# Reading an antibody interface with 5-carboxymethyl-2-hydroxymuconate isomerase

The starting design is an antibody Fv modelled against 5-carboxymethyl-2-hydroxymuconate isomerase from Gammaproteobacteria. All structures and binding outcomes here come from computation, and none is measured.

Target sequence: MPHFIIEYSEMIATEVQIPALLDAVHAAALSSELFPESHIKTRVIPVKFYRVGGGGHSFIHAQLRMKFGRSDAQKRALSHSVLAAIKNQRWPADVVTVEVVDMDVASYAKYIL

Starting design: VH: QVQLVQSGAEVKKPGSSVKVSCKASGGSISKFYLSWVRQAPGQGLEWMGWINSFAGTTNYAQKFQGRVIITADESSNTAYMELNSLKSEDTAVYYCAKGANFRGPSGSTLYTLALDIWGQGTMVTVSS VL: DIVLTQTPLSLPVSLGDQASISCRSSQSVVEYGGKSYLHWYLQKPGQSPKLLIYKASNRFSGVPDRFSGSGSGTDFTLKISRVEAEDLGVYFCSQESYNGLITFGAGTKLELK

Backbone model:
Amino acid sequence: MPHFIIEYSEMIATEVQIPALLDAVHAAALSSELFPESHIKTRVIPVKFYRVGGGGHSFIHAQLRMKFGRSDAQKRALSHSVLAAIKNQRWPADVVTVEVVDMDVASYAKYIL
Amino acid sequence: QVQLVQSGAEVKKPGSSVKVSCKASGGSISKFYLSWVRQAPGQGLEWMGWINSFAGTTNYAQKFQGRVIITADESSNTAYMELNSLKSEDTAVYYCAKGANFRGPSGSTLYTLALDIWGQGTMVTVSS
Amino acid sequence: DIVLTQTPLSLPVSLGDQASISCRSSQSVVEYGGKSYLHWYLQKPGQSPKLLIYKASNRFSGVPDRFSGSGSGTDFTLKISRVEAEDLGVYFCSQESYNGLITFGAGTKLELK
């Protein structure tokens, strides 16, 4: 089901600020009405070792992984909505990117306790 | 081990400005959040703001917004706090302090505003 | 704007006593990963403050195990199991908010009877 993975240059935020980034992405995904909230899995990962271009730049990258079957228009609307949600928080990142990734439904497995 | 050494005591007149320096050693100021905290005589601690020199960002307590400017010079590994339009109630010891860094998953660094290393303090006296 | 209220403001003790200091927050303190972002400092006479406890219950490096912190939400406690002369001074709680702000309690002076 949908997995939203946000990676960020570790020095742009304190640990206590990170829930706001997570919440903004999660809320944008919920507002898209593409997913029941109970299916959305959102997480944030600090990245220590990276290079953006020639160096000296920071980033936020959101990978929006979902099952195959949404239209190109739905995917574009989602990625633009998530991008806007991150930008509105005014993070000091030089580059913010969002991508939608179709997952292989046939190999996806889940267990709920 | 990071150490923070501050500039010396200052005596200022009302209406003037003060600029206190905080030189780091044992680590770069671009690798942690640096806060300024003041303490008026016999009073508690009052956070003024921080700088993240890597990201080029600052954050100020509402009380000081518009009067305080926090800057950093990475080449000298020194942070500065400038307080403008001084009043007698600005008489205090001014501290710089480092936010604690913790090891995160996969060798990442987690940045906090828990102040683990403090400078020795700079007394600023504002009197006519 | 989170206000931290410490009680008592003055705590007279004899050496060897147990001491307990309260910090109450006007709003729930930010929690991430099960840890509240409330910190404790000791300022000995004539010295800069020193970090004792971070994230409510974690002793900072070099802090003796007679210090313990507890609490969540709005109510936090620092305990000293057996007060020693080196423990005398003023104790401050602080919190960091999701928007990167710090506030301090007014302090509790631990002093000899």
């Amino acid at each position: 089901m949908p997995h939203f993975i946000i990676e960020y240059s570790e020095m742009i935020a304190t640990e206590v600020q990170i829930p706001a980034l997570l919440d903004a992405v999660h809320a944008a995904a919920l507002s898209s009405e593409l997913f029941p909230e109970s299916h959305i899995k959102t997480r944030v990962i600090p990245v220590k070792f990276y290079r953006v271009g020639g160096g000296g730049h920071s980033f936020i990258h959101a990978q929006l992984r979902m099952k195959f079957g949404r239209s190109d228009a739905q995917k574009r609307a989602l990625s633009h909505s998530v991008l806007a949600a991150i930008k509105n928080q005014r993070w000091p990142a030089d580059v913010v990117t969002v991508e939608v990734v179709d997952m292989d439904v046939a190999s996806y497995a889940k267990y709920i306790l | 081990q990071v150490q923070l050494v501050q500039s010396g005591a200052e005596v200022k007149k009302p209406g003037s400005s003060v600029k206190v320096s905080c030189k780091a050693s044992g680590g770069s100021i671009s690798k942690f959040y640096l806060s300024w905290v003041r303490q008026a005589p016999g009073q508690g601690l009052e956070w003024m703001g921080w700088i993240n020199s890597f990201a080029g960002t600052t954050n100020y307590a509402q009380k000081f917004q518009g009067r305080v400017i926090i800057t950093a010079d990475e080449s000298s590994n020194t942070a500065y706090m400038e307080l403008n339009s001084l009043k007698s109630e600005d008489t205090a010891v001014y501290y710089c302090a480092k936010g604690a860094n913790f090891r995160g998953p996969s060798g990442s660094t987690l940045y906090t505003l828990a102040l683990d290393i403090w400078g020795q303090g700079t007394m600023v006296t504002v009197s006519s | 704007d989170i206000v931290l209220t410490q009680t008592p403001l003055s705590l007279p003790v004899s050496l060897g006593d147990q001491a307990s200091i309260s910090c109450r927050s006007s709003q729930s303190v930010v929690e991430y990963g099960g840890k509240s972002y409330l910190h404790w400092y000791l300022q000995k006479p004539g010295q800069s403050p020193k970090l004792l406890i971070y994230k409510a219950s974690n002793r900072f490096s070099g802090v003796p195990d007679r210090f313990s912190g507890s609490g969540s939400g709005t109510d936090f406690t620092l305990k000293i199991s057996r007060v020693e002369a080196e423990d005398l001074g003023v104790y401050f709680c602080s919190q960091e908010s999701y928007n990167g702000l710090i506030t301090f309690g007014a302090g509790t002076k631990l002093e000899l009877k």

Residues are numbered sequentially along each chain, not by an antibody scheme. Binder residues are marked heavy-chain or light-chain.

The Fv sits on a target loop, Glu10 to Thr14, and the helix that begins at Glu15. The heavy chain covers the loop and reaches out to target Pro46, Lys48 and Pro92. The light chain meets the helix at Glu15, Val16 and Pro19. Each candidate is built from, and compared with, the best design so far: the incumbent.

## The CDR3 loops and heavy-chain CDR2

What consequence does mutating heavy-chain Leu113 to Phe, in CDR3, have for binding?

Prediction: Binding becomes weaker. The leucine rests against target Thr14, while the phenylalanine candidate has no reliable modelled pose. A rigid ring may be too bulky for this spot. The starting design remains the incumbent.

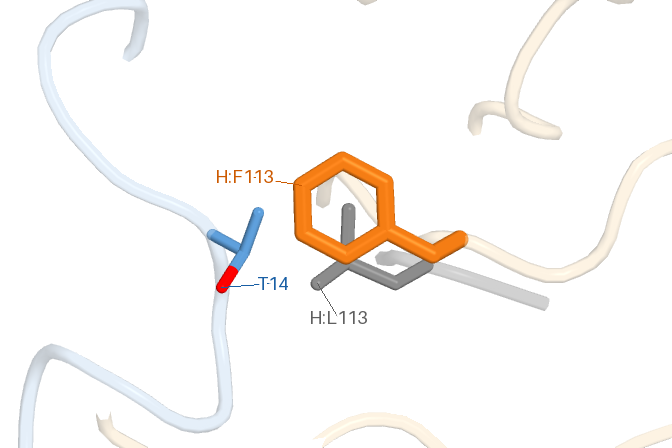
Heavy-chain Leu113 to Phe beside target Thr14, with the old side chain gray, the new one orange and target residues blue. Only one of the repeated predictions is pictured each time, with dashes for its possible hydrogen bonds; the text counts only contacts that most of the models share.

Is binding preserved, improved or reduced by mutating light-chain Tyr98 to Arg, in CDR3?

Prediction: Improved. The tyrosine only brushes target Val16 and Gln17. Arginine also lies loosely against them but extends to Pro19 and Ala20, and heavy-chain Thr112 gains contact with target Glu15. A long, flexible side chain may follow the helix better, though such faint contacts explain little. This candidate becomes the incumbent.

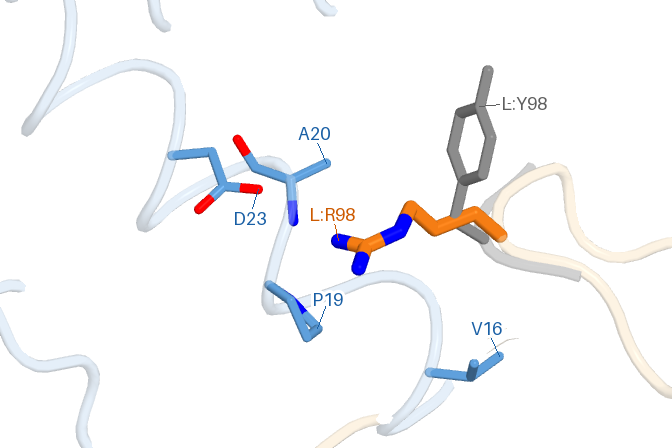
Light-chain Tyr98 to Arg, with target Val16, Pro19, Ala20 and Asp23.

Up, down or flat: binding after heavy-chain Thr57 to Phe, in CDR2?

Prediction: Sharply down. Both side chains lie against target Pro92, so the ring finds no new partner. Nearby, heavy-chain Tyr33 loses its packing with target Ala13 and gains a hydrogen bond to the Met11 backbone, among other small gains. Extra bulk may shift the heavy chain's fit, but the contacts do not account for so large a drop. Thr57 stays.

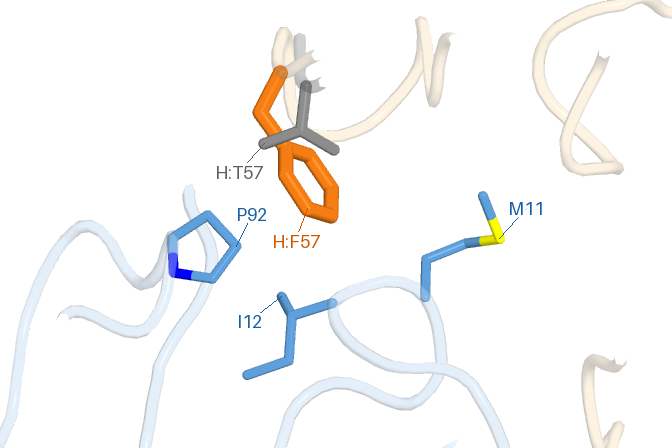
Heavy-chain Thr57 to Phe, with target Met11, Ile12 and Pro92.

Does combining heavy-chain Gly107 to Asp, heavy-chain Leu113 to Asn and light-chain Gly100 to Leu weaken the interaction?

Prediction: Yes, it weakens greatly, and no dependable pose emerges. In the incumbent, the heavy-chain glycine grazes target Lys48, the light-chain glycine grazes Gln17, and the leucine meets Thr14. Replacing glycines can restrict a loop's shape or crowd its neighbours, but no single mutation can be blamed here. All three are dropped.

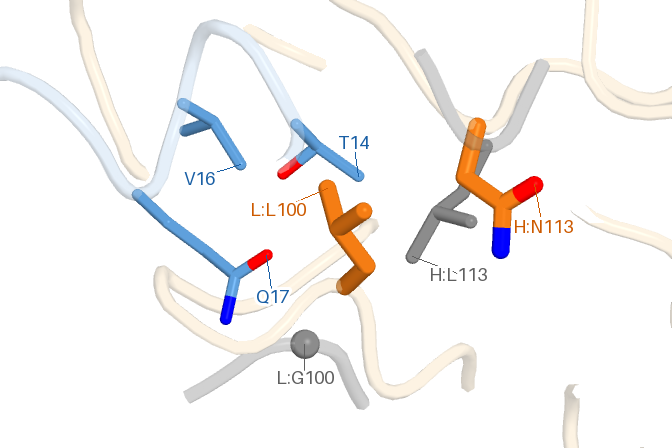
Light-chain Gly100 to Leu and heavy-chain Leu113 to Asn, laid onto the incumbent's pose with target Thr14, Val16 and Gln17.

Heavy-chain Thr112 to Glu together with light-chain Arg98 to Ala would impair recognition of the target. True?

Prediction: True, and severely. The candidate cannot be placed with confidence. The threonine lies against target Glu15, so a glutamate could bring two negative charges together, while alanine gives up the arginine's reach along the helix. Either or both could matter, and the incumbent stands.

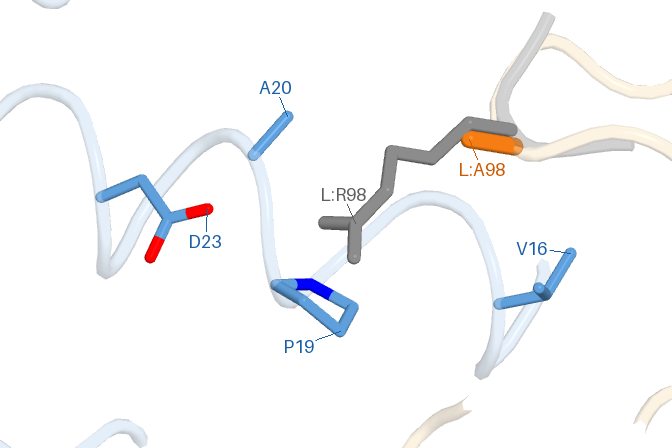
Light-chain Arg98 to Ala, laid onto the incumbent's pose with target Val16, Pro19, Ala20 and Asp23.

## Where the target's loop meets its helix

What happens to binding with heavy-chain Tyr33 to Leu and light-chain Tyr37 to Ala, both in CDR1 loops?

Prediction: Binding becomes much weaker, with no settled pose. The heavy-chain tyrosine packs against target Ala13 and Thr14 and hydrogen-bonds to their backbone. The light-chain tyrosine covers Glu15 and Val16 and hydrogen-bonds to Glu15. Removing both rings probably strips support from the centre of the site. Neither mutation is kept.

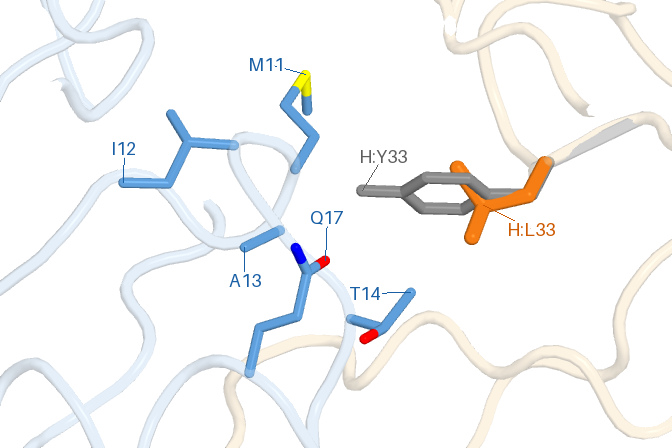
Heavy-chain Tyr33 to Leu, laid onto the incumbent's pose with target Met11 to Thr14 and Gln17.

Is binding preserved, improved or reduced by heavy-chain Tyr33 to Asn alone?

Prediction: Greatly reduced. Asparagine only skims target Thr14, losing the tyrosine's packing and backbone hydrogen bonds. Although it can form hydrogen bonds, it appears too short to fill this space. The incumbent is unchanged.

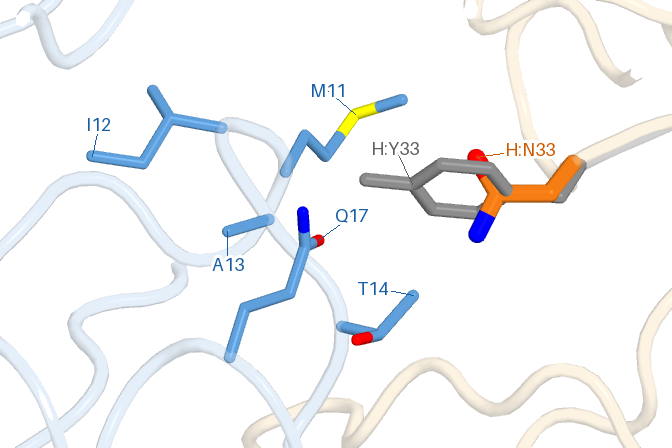
Heavy-chain Tyr33 to Asn, with target Met11 to Thr14 and Gln17.

Up, down or flat: binding after heavy-chain Tyr33 to Trp plus heavy-chain Thr109 to Ala, in CDR3?

Prediction: Up. Tryptophan gives up the tyrosine's hydrogen bonds but spreads across target Met11, Ile12, Ala13 and Thr14. Alanine loses the threonine's hydrogen bond to target Lys48 and keeps its backbone bond to Glu10. Light-chain Arg98 also gains a hydrogen bond to the target's Val16 backbone. Broader packing is a plausible reason, though the gain belongs to the pair. Both mutations enter the incumbent.

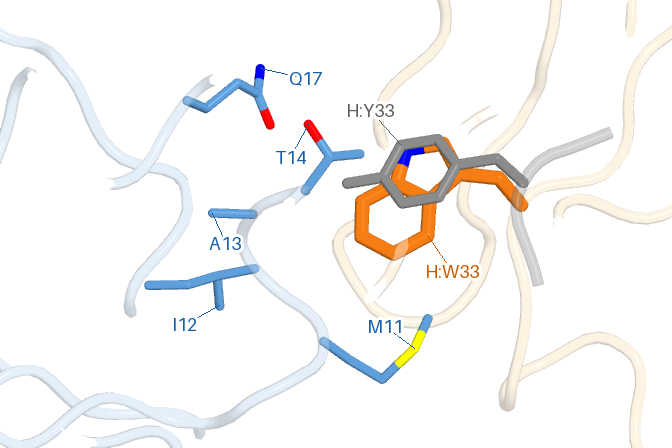
Heavy-chain Tyr33 to Trp, with target Met11 to Thr14 and Gln17.

Do heavy-chain Phe32 to Val, heavy-chain Tyr111 to Met and light-chain Lys55 to Arg together weaken the interaction?

Prediction: Yes, considerably. Valine, like the phenylalanine, scarcely reaches target Met11, and arginine preserves the lysine's salt bridge to Glu15. Methionine, in CDR3, retains packing with target Glu10 and the backbone bond to Glu15, but loses the tyrosine's hydrogen bond to Glu10 and its packing with Met11. That makes the lost tyrosine a suspect, although it is not tested alone. The candidate is discarded.

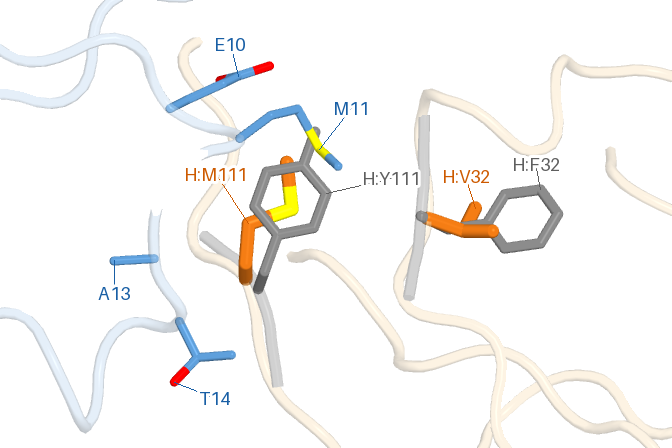
Heavy-chain Tyr111 to Met and Phe32 to Val, with target Glu10, Met11, Ala13 and Thr14.

Light-chain Tyr37 to Leu would impair recognition of the target. True?

Prediction: True, recognition suffers badly, and no trustworthy pose remains. Leucine is hydrophobic, but offers neither the flat ring that covers target Glu15 and Val16 nor the hydroxyl that bonds to Glu15. This candidate cannot separate those two losses. The incumbent keeps its tyrosine.

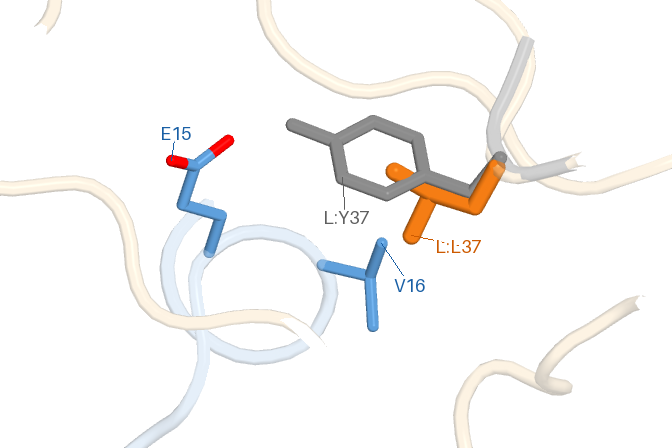
Light-chain Tyr37 to Leu, laid onto the incumbent's pose with target Glu15 and Val16.

## The heavy-chain side

What consequence does heavy-chain Leu113 to Asn have on its own?

Prediction: Essentially none. Asparagine makes only slight contact with target Thr14, but heavy-chain Tyr111 now packs there. Light-chain Arg98 loses its bond to the target's Val16 backbone. Taken with the phenylalanine result, this suggests that size matters more here than hydrophobicity. It also points toward the glycine mutations in the earlier triple, though that had a different parent. Leu113 stays.

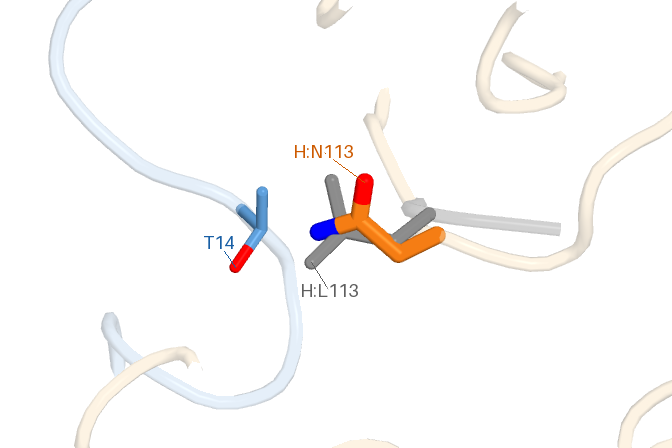
Heavy-chain Leu113 to Asn, with target Thr14.

Is binding preserved, improved or reduced by heavy-chain Ala55 to Tyr, in CDR2?

Prediction: Much reduced. Alanine touches only target Pro92, whereas tyrosine adds Met11, Ile12 and Ser58 and a hydrogen bond to the Glu10 backbone. However, heavy-chain Trp33 loses target Ile12, and heavy-chain Phe54 loses Ser58. The new ring seems to displace its neighbours, so its extra contacts may come at their expense. Ala55 stays.

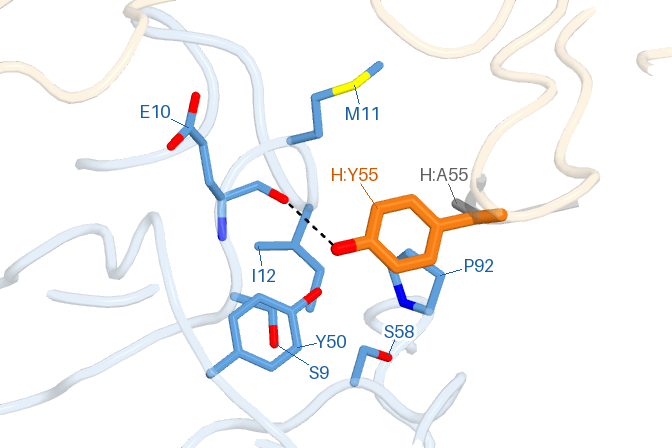
Heavy-chain Ala55 to Tyr, with target Ser9 to Ile12, Tyr50, Ser58 and Pro92.

Up, down or flat: binding after heavy-chain Trp33 to Tyr plus heavy-chain Tyr111 to His?

Prediction: Flat. The restored tyrosine packs against target Met11 and Thr14 but misses Ile12 and Ala13. Histidine keeps the contact with Met11 and the backbone bond to Glu15, while letting go of Glu10. Both positions remain aromatic, which may be enough. The tie also cautions against crediting tryptophan alone for the earlier gain. The incumbent stands.

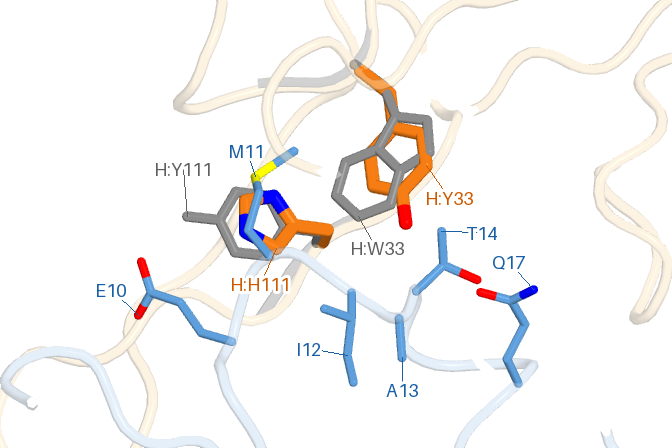
Heavy-chain Tyr111 to His and Trp33 to Tyr, with target Glu10 to Thr14 and Gln17.

## Light-chain CDR1 and the CDR3 loops

Do light-chain Glu31 to Tyr, Tyr37 to Phe and Gly100 to Ala together weaken the interaction?

Prediction: No, the interaction tightens. The glutamate and glycine have no steady target contacts, whereas the new tyrosine packs against Val16 and the alanine against Gln17. Phenylalanine still covers target Glu15 and Val16 without the hydroxyl, suggesting that the ring is what leucine lacked.

Light-chain Lys35 gains a salt bridge to target Glu15, and heavy-chain Phe54 reaches His57. Light-chain Val30 and Arg98 lose their packing and hydrogen bond, respectively, with target Val16. Better coverage of the helix and one less acidic residue may both help, but the credit cannot be divided. All three mutations join the incumbent.

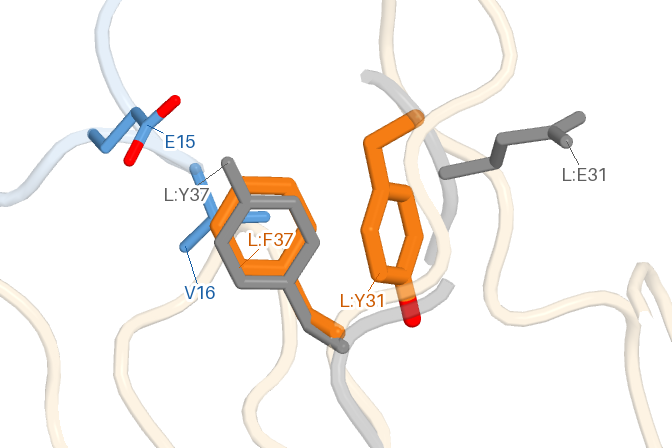
Light-chain Tyr37 to Phe and Glu31 to Tyr, with target Glu15 and Val16.

Heavy-chain Ala109 to Thr with heavy-chain Tyr111 to His would impair recognition of the target. True?

Prediction: Not true; recognition stays about level. Threonine adds hydrogen bonds to target Glu10 and Lys48. Histidine loses the tyrosine's bond to Glu10 but keeps the packing with Glu10 and Met11, and both positions retain their backbone bonds. The changes may offset each other, or these side-chain bonds may contribute little. Neither mutation is adopted.

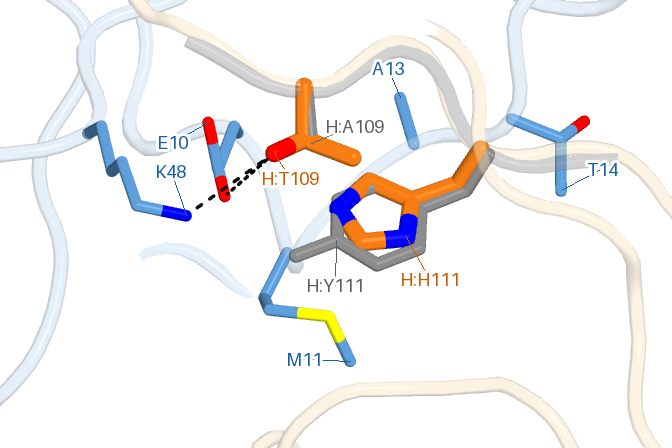
Heavy-chain Tyr111 to His and Ala109 to Thr, with target Glu10, Met11, Ala13, Thr14 and Lys48.

What happens to binding when heavy-chain Ala109 to Thr and Tyr111 to His are joined by light-chain Ser97 to Asn?

Prediction: Binding is about the same as the incumbent's. The heavy-chain pair repeats its previous contacts, and asparagine, like serine, only grazes target Val16. This light-chain CDR3 position seems indifferent to the swap. The incumbent stays.

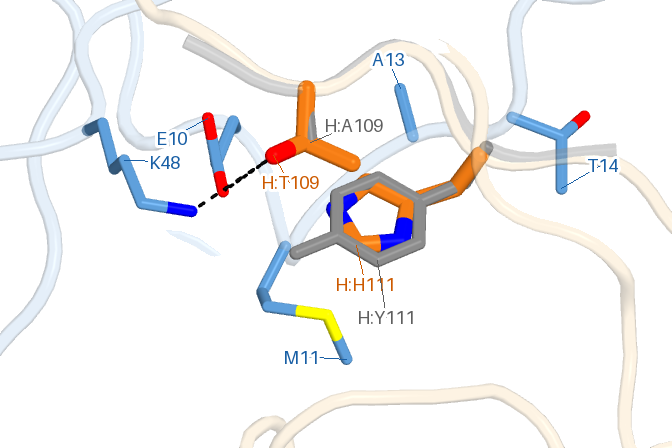
Heavy-chain Tyr111 to His and Ala109 to Thr in the three-mutation candidate, with target Glu10, Met11, Ala13, Thr14 and Lys48.

## What the target wants from a binder

The best design carries heavy-chain Tyr33 to Trp and Thr109 to Ala, with light-chain Glu31 to Tyr, Tyr37 to Phe, Tyr98 to Arg and Gly100 to Ala. It is predicted to bind far better than the starting design, with a confidently modelled interface.

Final design: VH: QVQLVQSGAEVKKPGSSVKVSCKASGGSISKFWLSWVRQAPGQGLEWMGWINSFAGTTNYAQKFQGRVIITADESSNTAYMELNSLKSEDTAVYYCAKGANFRGPSGSALYTLALDIWGQGTMVTVSS VL: DIVLTQTPLSLPVSLGDQASISCRSSQSVVYYGGKSFLHWYLQKPGQSPKLLIYKASNRFSGVPDRFSGSGSGTDFTLKISRVEAEDLGVYFCSQESRNALITFGAGTKLELK

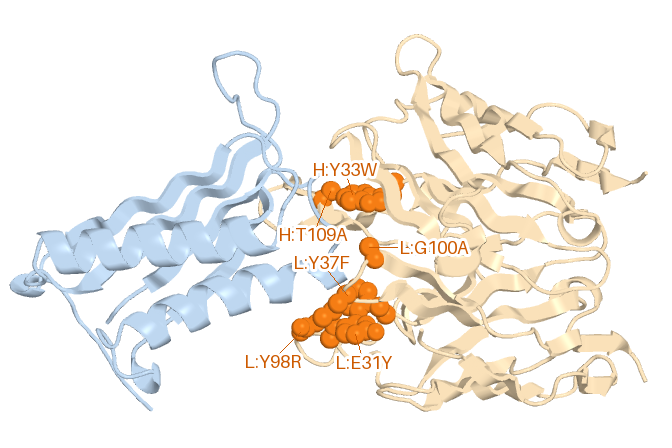
The final complex, with the target pale blue, the binder pale orange and side chains that differ from the start as orange spheres.

The predictions favor aromatic coverage of the target from Glu10 to Val16: Trp or Tyr at heavy-chain 33, Tyr or His at heavy-chain 111, and Phe or Tyr at light-chain 37. These rings appear to matter more than their side-chain hydrogen bonds. Backbone bonds from heavy-chain 109 and 111 to target Glu10 and Glu15 persist across the substitutions that yield a pose.

Along the helix, the favored design pairs target Glu15 with light-chain Lys35 and Lys55, Val16 with light-chain Tyr31, and Gln17 with light-chain Ala100. Light-chain 98 does better with Arg than Tyr.

The predictions disfavor large rings at heavy-chain 55 and 57, facing target Pro92, and at heavy-chain 113, facing Thr14. They also disfavor replacing the central aromatics with smaller, non-aromatic side chains. More tentatively, since the evidence comes from combined mutations, they argue against an acid at heavy-chain 107 or 112 and bulk at light-chain 100.